How can a nanobody grip a surface where greasy side chains on β-strands lie beside polar, glycine-containing loops? Hydrophobic groups need close-fitting partners, while any polar group that gets buried needs a hydrogen bond to replace the water it loses. The surface here belongs to a T9SS type A sorting domain-containing protein from Flavobacteriaceae.

Target sequence: MSKMWYITTVDGFKYYSEVDVAIKPSVLYAISPNPAINQITVSYKLNEVGSAYLMILGSYGTTNDSNNYVLDLNSTETTIDISNYPNGFYTVALICNGQIIDAKNLVKQ

Starting nanobody: DVQLQASGGGSVQAGGSLRLSCVASQNIDSFQYMGWYRQVPGSQRERVALIYSESSLYAGSVEGRFTISRDNAKNSIYLQMNNLKPEDSAVYYCRAIGSGSYWGQGTQVTVSS

Modelled complex:
């Protein structure tokens, strides 16, 4: 039986994922600070996944606007240096077992 | 080099539907992700949808109306656009990210009231 998880951001970007509900889903809790200048801390809960990473993707399709960060499967947060990111809007997506589970908006200043 | 060919644009009345296609010159399994962007003259090109493996993400403005899909056998991605609105009028571009960033030529979508 499938259950779709809806992902809503405060800036009007919404993301949709379909996840089999036989497994408790992982959760993307927060990005702090937001807006951010130099670094962010991303908090999450990983529930029985074989692989996990964050994908940070720019909204405008500029060069180098896609970055992946492999997560320690036992961690509940990670800190990412974004000082070299162009200013603008980004999506931070939690990817588990090759699927997007959740996402949140990031503003880089 | 990778070539992406977008097609399927056209003119429709508001509430109508269109299906965009993007055919790649090589096997799309090699790309990290693919997606659709759109641009209105005088504005930045902005992401509308992306597909990553079997997962999809959409801009909030197209929520529930657009569906991105992939057919690996045809080296293609698609954008099914339903309940079209005048504000959806734009040039639509497909994009692939892999060893580099590749863009297709645009296809015009025009939605009239």
């Amino acid at each position: 039986m499938s259950k779709m998880w809806y992902i809503t951001t405060v800036d009007g970007f919404k993301y949709y994922s379909e996840v089999d509900v036989a497994i408790k889903p992982s959760v993307l809790y927060a990005i702090s600070p937001n807006p951010a200048i130099n670094q962010i801390t991303v908090s999450y809960k990983l529930n029985e996944v074989g692989s996990a990473y964050l994908m940070i993707l720019g909204s405008y399709g500029t060069t180098n606007d896609s970055n992946n960060y492999v997560l320690d499967l036992n961690s509940t947060e990670t800190t990412i240096d974004i000082s070299n990111y162009p200013n603008g809007f980004y999506t931070v997506a939690l990817i588990c077992n090759g699927q997007i589970i959740d996402a949140k908006n990031l503003v880089k200043q | 080099d990778v070539q992406l060919q977008a097609s399927g644009g056209g003119s429709v009345q508001a509430g109508g539907s269109l299906r965009l296609s993007c055919v790649a010159s090589q096997n799309i399994d090699s790309f990290q992700y693919m997606g659709w962007y759109r641009q209105v003259p005088g504005s930045q090109r902005e992401r509308v949808a992306l597909i990553y493996s079997e997962s999809s993400l959409y801009a909030g403005s197209v929520e529930g109306r657009f569906t991105i899909s992939r057919d690996n056998a045809k080296n293609s991605i698609y954008l099914q656009m339903n309940n079209l609105k005048p504000e959806d009028s734009a040039v639509y571009y497909c994009r692939a990210i892999g060893s580099g960033s590749y863009w297709g030529q645009g296809t015009q979508v025009t939605v009239s009231s």

Residues are numbered sequentially along each chain, not by an antibody scheme. All structures and binding effects here are computed, not measured, and may be mistaken. Each mutant is built from and compared with the reference, the best design up to that point.

Problem: Binder Leu57, in CDR2, rests against target Tyr15 and Ile100. What does L57V do?

Solution: The mutant underperforms badly in silico, with no reliable binding mode. Valine is shorter and branches next to the backbone, so it may fail to reach these partners.

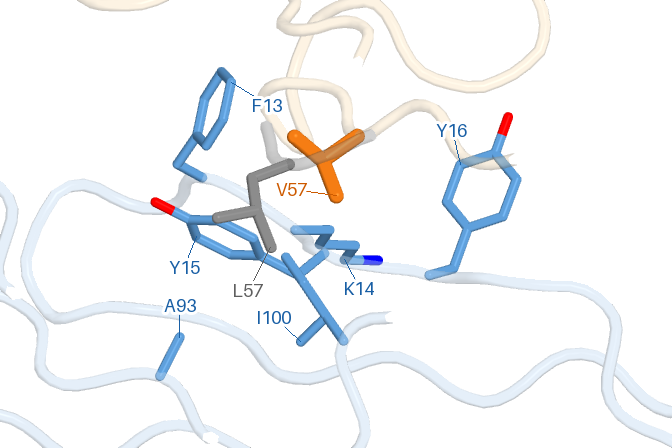
L57V near target Tyr15 and Ile100, with the old side chain gray, the new one orange and target residues blue. Only one of the repeated predictions is pictured each time, with dashes for its possible hydrogen bonds; a bond that most other predictions lack is treated as absent in the text.

Problem: Binder Tyr58, also in CDR2, lies against target Tyr16. How does Y58E fare?

Solution: It ranks better and becomes the reference. The nanobody shifts, and Glu58 forms a backbone-to-backbone hydrogen bond with target Tyr6. Binder Gln32 gains a hydrogen bond to target Asn68, while binder Glu63 loses its salt bridge to target Lys14. The benefit may come from this repositioning, since the bond to Tyr6 does not use the carboxylate.

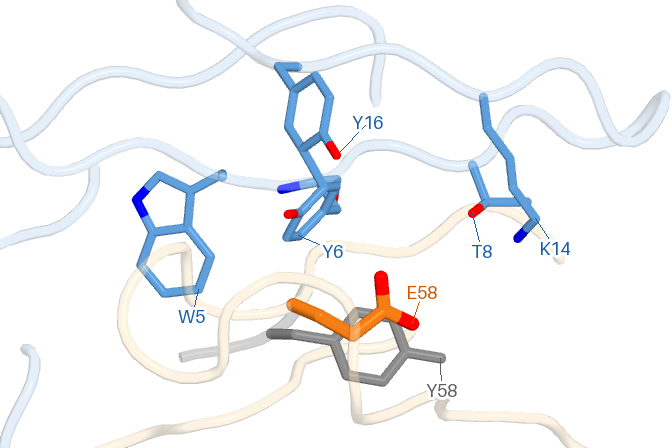
Y58E with target Tyr6, Lys14 and Tyr16.

Problem: The backbone of binder Ser56, in CDR2, hydrogen-bonds to that of target Thr8. What follows from S56N?

Solution: The mutation is predicted to be very harmful, leaving the complex poorly defined. Asparagine has the same backbone groups, so its extra bulk or different conformational preferences may be responsible.

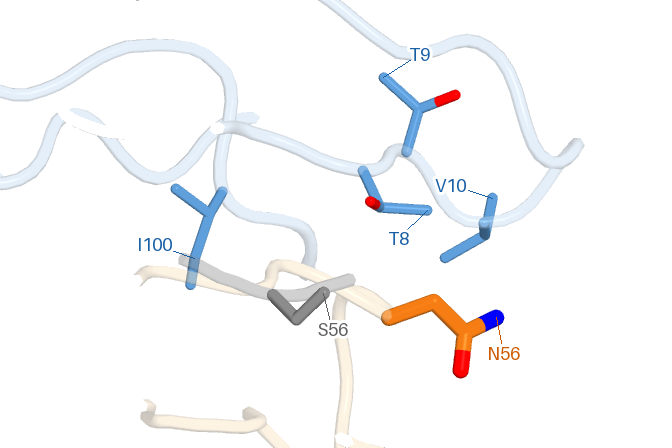
S56N, overlaid on the reference pose, near target Thr8 and Ile100.

Problem: Binder Glu58 meets target Tyr6 backbone to backbone. What is the effect of E58L?

Solution: It ranks far worse, and no convincing complex emerges. Tyrosine and glutamate both have polar tips, so a purely greasy side chain may be ill-suited here, although the backbone contact cannot explain why.

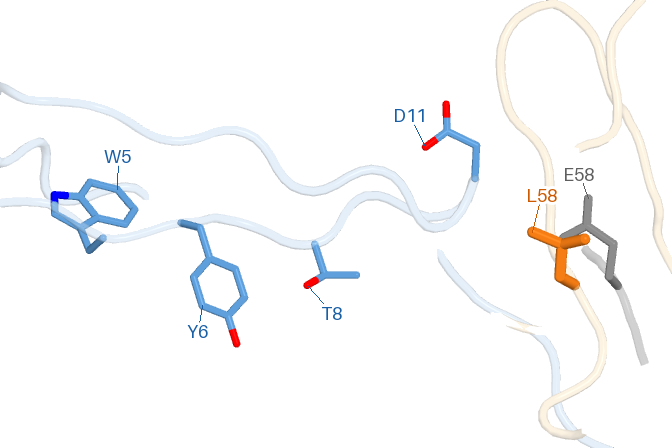
E58L with target Trp5, Tyr6 and Thr8.

Problem: Binder Arg95, in CDR3, touches target Gly61 and forms a salt bridge with target Asp65. What happens with R95L?

Solution: Binding is predicted to weaken sharply, and the nanobody's placement becomes uncertain. Leucine has neither the charge nor the reach to pair with Asp65, which probably costs an anchor on this loop.

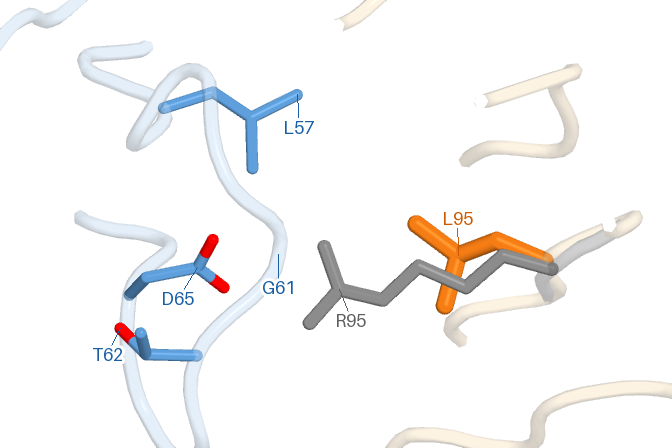
R95L, overlaid on the reference pose, beside target Gly61 and Asp65.

Problem: Binder Ser56 has its backbone paired with target Thr8. How does S56M compare?

Solution: This mutant ranks far worse, without a dependable pose. Both a polar and a hydrophobic replacement do poorly, which suggests that size matters more than polarity here.

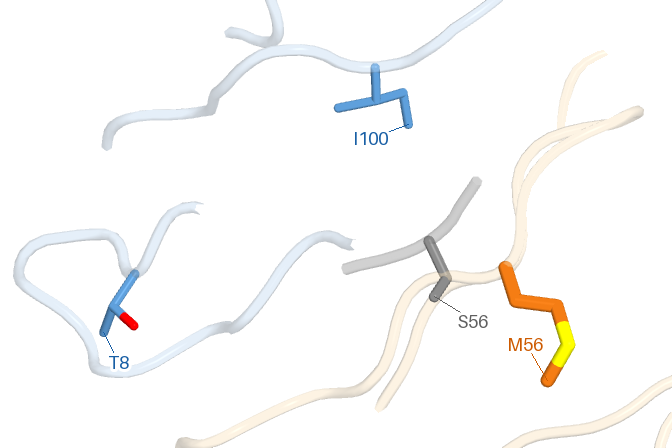
S56M with target Thr8 and Ile100.

Problem: Binder Tyr33, in CDR1, covers target Met55 and Leu57. What does Y33M change?

Solution: The mutation is predicted to be harmless but no real gain, so the reference stays. In a shifted pose, Met33 contacts target Met55 and Ile100. Binder Gln44 picks up target Phe89, while binder Arg47 loses target Leu57 and Gly58. The flexible hydrophobic chain seems able to use this patch, with gains and losses roughly cancelling.

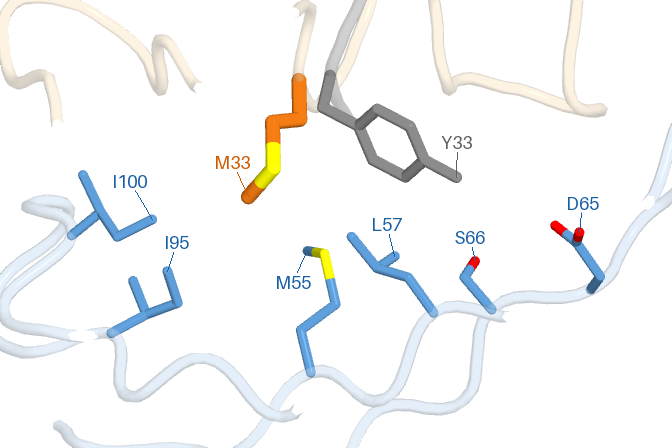
Y33M among target Met55, Leu57 and Ile100.

Problem: Binder Tyr33 sits on target Met55 and Leu57, and binder Glu58 bonds to the backbone of target Tyr6. What comes of Y33L+E58L?

Solution: The pair underperforms heavily in silico and yields no trustworthy complex. E58L does that alone, so the result says little about leucine at position 33.

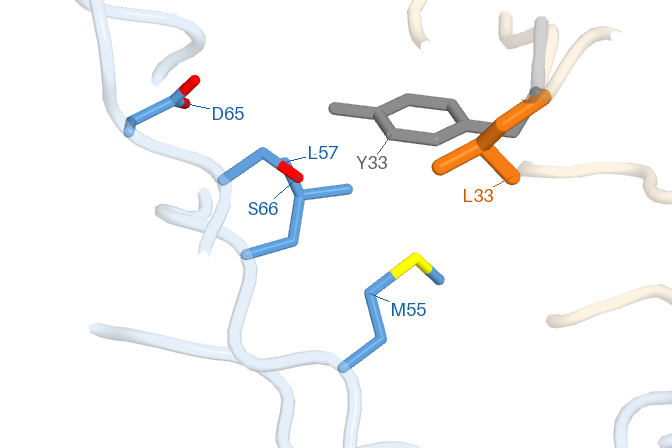
Y33L from the double mutant, overlaid on the reference pose, near target Met55 and Leu57.

Problem: Binder Ser53, in CDR2, only grazes target Gly98. How does S53N perform?

Solution: It outperforms the reference in silico and replaces it. Asn53 hydrogen-bonds to the backbone of Gly98, plausibly because its amide reaches farther than serine's hydroxyl. As the pose adjusts, binder Glu54 bonds to target Gln99 and binder Arg45 pairs backbones with target Gly61, though the bond from binder Gln32 to target Asn68 disappears.

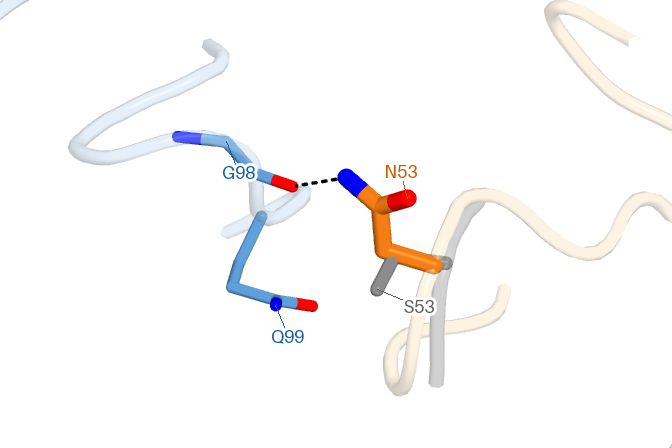
S53N beside target Gly98 and Gln99.

Problem: Binder Leu50, in CDR2, presses against target Leu57. What results from L50V?

Solution: Predicted binding weakens greatly, with no well-defined arrangement of the chains. Losing a carbon probably leaves a gap in the hydrophobic contact.

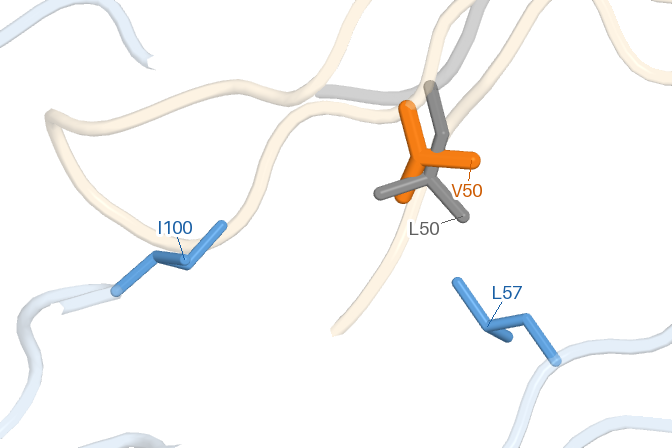
L50V with target Leu57 and Ile100.

Problem: Binder Glu58 now only brushes the target from Asp11 to Lys14. What does E58L do in this setting?

Solution: Again it ranks far worse and has no credible pose. Such faint contacts do not explain the loss, although an exposed leucine may be less favorable than a well-hydrated glutamate.

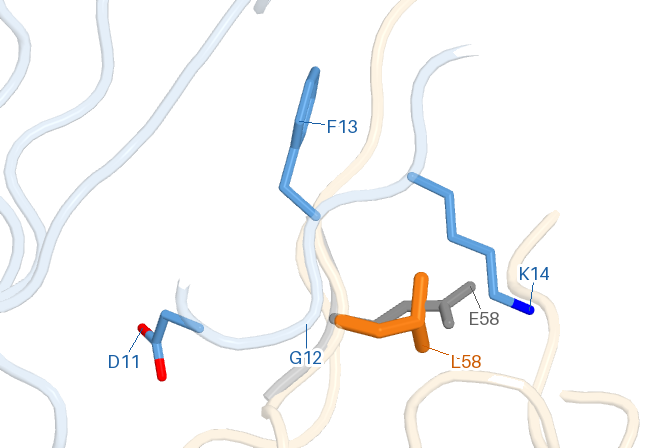
E58L, overlaid on the reference pose, near target Asp11, Gly12, Phe13 and Lys14.

Problem: Binder Leu50 touches target Leu57. Binder Tyr52, also in CDR2, hydrogen-bonds to target Tyr53 and contacts target Met55, Ile95, Gly98 and Ile100. What is expected of L50I+Y52M?

Solution: The pair is predicted to strengthen binding greatly, and this mutant becomes the reference. Ile50 reaches target Ile100 as well as Leu57. Met52 gives up the hydrogen bond but keeps tyrosine's other partners, and a shift in pose lets binder Tyr33 hydrogen-bond to target Ser66. The reshaped side chains may fit the hydrophobic patch more closely, but neither mutation is tested alone, so the credit cannot be divided.

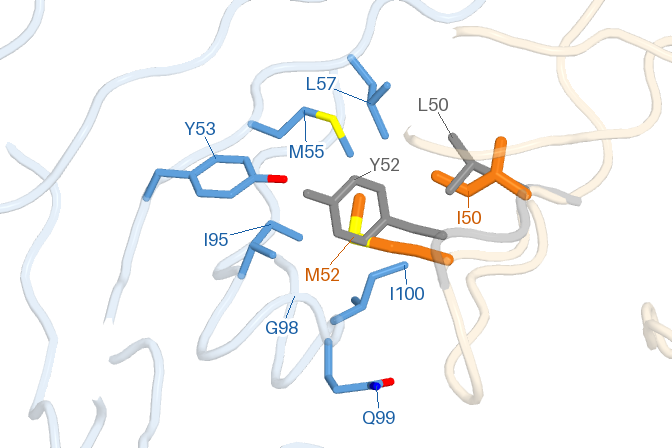
L50I+Y52M with target Tyr53, Met55, Leu57, Ile95 and Ile100.

Problem: Binder Tyr33 now combines contact with target Met55 and Leu57 with a hydrogen bond to target Ser66. How does Y33F rank?

Solution: It ranks far worse. Phe33 keeps the hydrophobic contacts but cannot bond to Ser66. The pose moves, and binder Tyr37, Arg45 and Glu46 lose contacts with target Tyr60 and Gly61. The hydroxyl may help hold the ring in register in this design, although methionine managed without one in an earlier background.

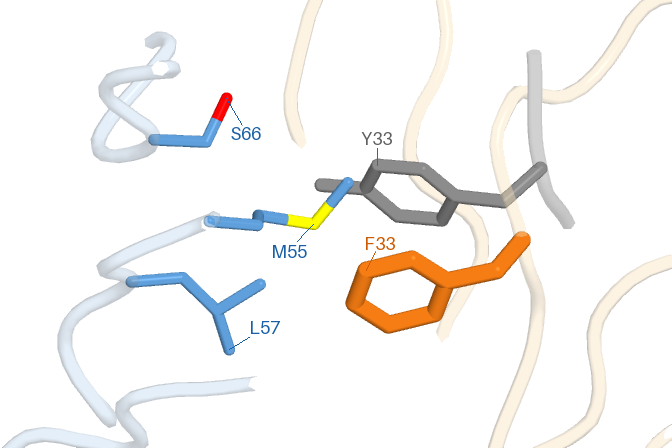
Y33F with target Met55, Leu57 and Ser66.

Problem: Binder Tyr33 spans target Met55, Leu57 and Ser66. What about Y33S?

Solution: This mutation is predicted to be harmful, though less so than Y33F. Ser33 makes no lasting contact, presumably because it is too short, and binder Ile50 loses target Ile100. New hydrogen bonds from binder Gln32 to target Asn68 and from binder Arg47 to the backbone of target Leu57 may soften the loss.

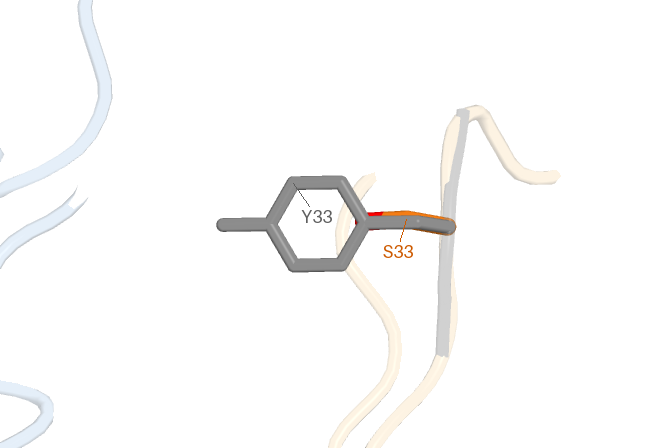
Y33S, with the reference overlaid on the mutant's pose and no target residue near enough to draw.

Problem: Binder Ile50 nestles against target Leu57 and Ile100. Where does I50F lead?

Solution: The mutant underperforms severely in silico, and its docking is unresolved. The ring is probably too bulky. Taken with the valine result, this suggests a space sized for leucine or isoleucine.

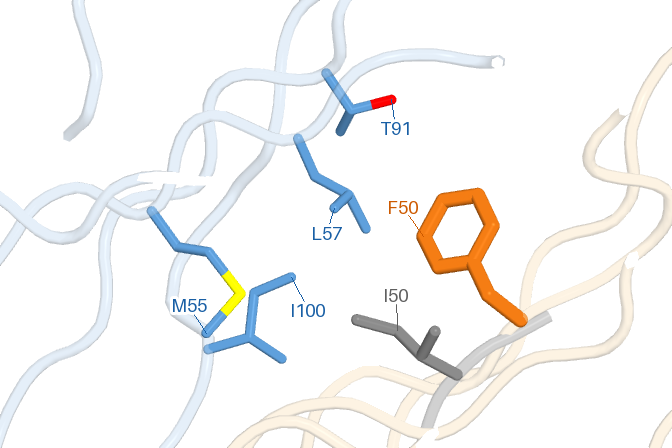
I50F among target Met55, Leu57, Thr91 and Ile100.

Problem: Binder Tyr33 lies over target Met55 and Leu57 while bonding to target Ser66. What is the outcome of Y33K?

Solution: It is predicted to be strongly harmful, with no reliable complex. Lysine resembles methionine in length and flexibility, but placing its charge against a hydrophobic patch is likely to be costly.

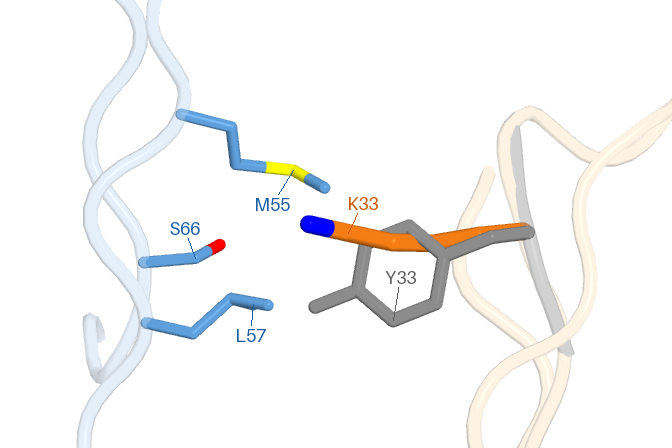
Y33K, overlaid on the reference pose, near target Met55, Leu57 and Ser66.

Problem: Binder Ser56 now makes only glancing contact with target Ile100. How does S56D turn out?

Solution: It ranks far worse, and no clear binding mode remains. The slight contact offers little explanation. Asparagine, methionine and aspartate are all larger than serine, so crowding or a disturbed CDR2 conformation is a plausible shared cause.

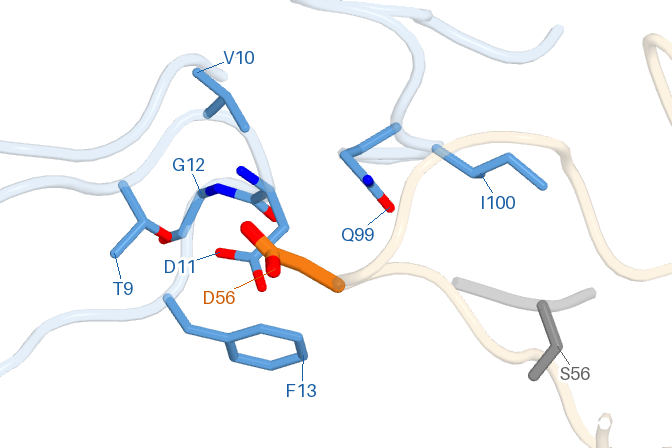
S56D, overlaid on the reference pose, near target Asp11, Gln99 and Ile100.

The best design overall carries L50I+Y52M+S53N+Y58E. It ranks far better than the starting nanobody, and its interface is predicted with confidence.

Final sequence: DVQLQASGGGSVQAGGSLRLSCVASQNIDSFQYMGWYRQVPGSQRERVAIIMNESSLEAGSVEGRFTISRDNAKNSIYLQMNNLKPEDSAVYYCRAIGSGSYWGQGTQVTVSS

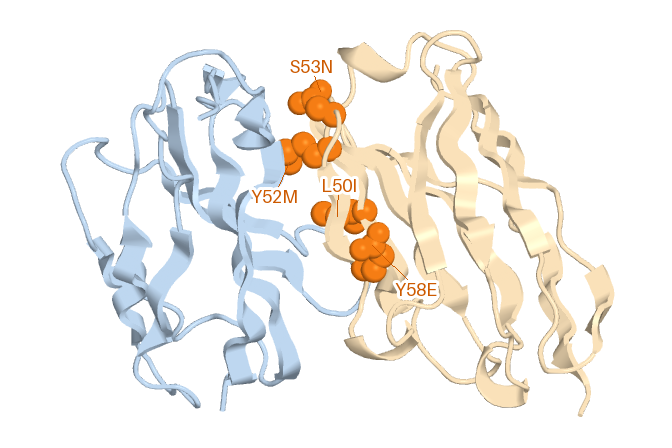
The final complex, with the target pale blue, the binder pale orange and the mutated side chains as orange spheres.

The predictions favor a binder that closely covers the target's hydrophobic patch of Met55, Leu57, Ile95 and Ile100. On the binder, that means isoleucine at 50 together with methionine at 52, and tyrosine at 33, whose hydroxyl also reaches target Ser66. Binder Leu57, which ends up against target Thr91 and Ala103, is preferred over valine.

Around the patch, the predictions favor polar partners for the target's loops. Binder Asn53 bonds to the backbone of target Gly98, binder Glu54 and Ser55 engage target Gln99, and binder Arg95 supplies a positive charge for target Asp65. Framework residues, notably binder Arg45 and Arg47, hold the target's stretch from Gly58 to Gly61, though no mutant tests them. A small serine at binder position 56 and glutamate at 58 are also favored, despite little direct contact.

The changes to avoid in the binder, by these predictions, are shrinking or enlarging residue 50, shortening Leu57, enlarging Ser56, putting leucine at 58 or 95, and replacing Tyr33 with phenylalanine, serine or lysine.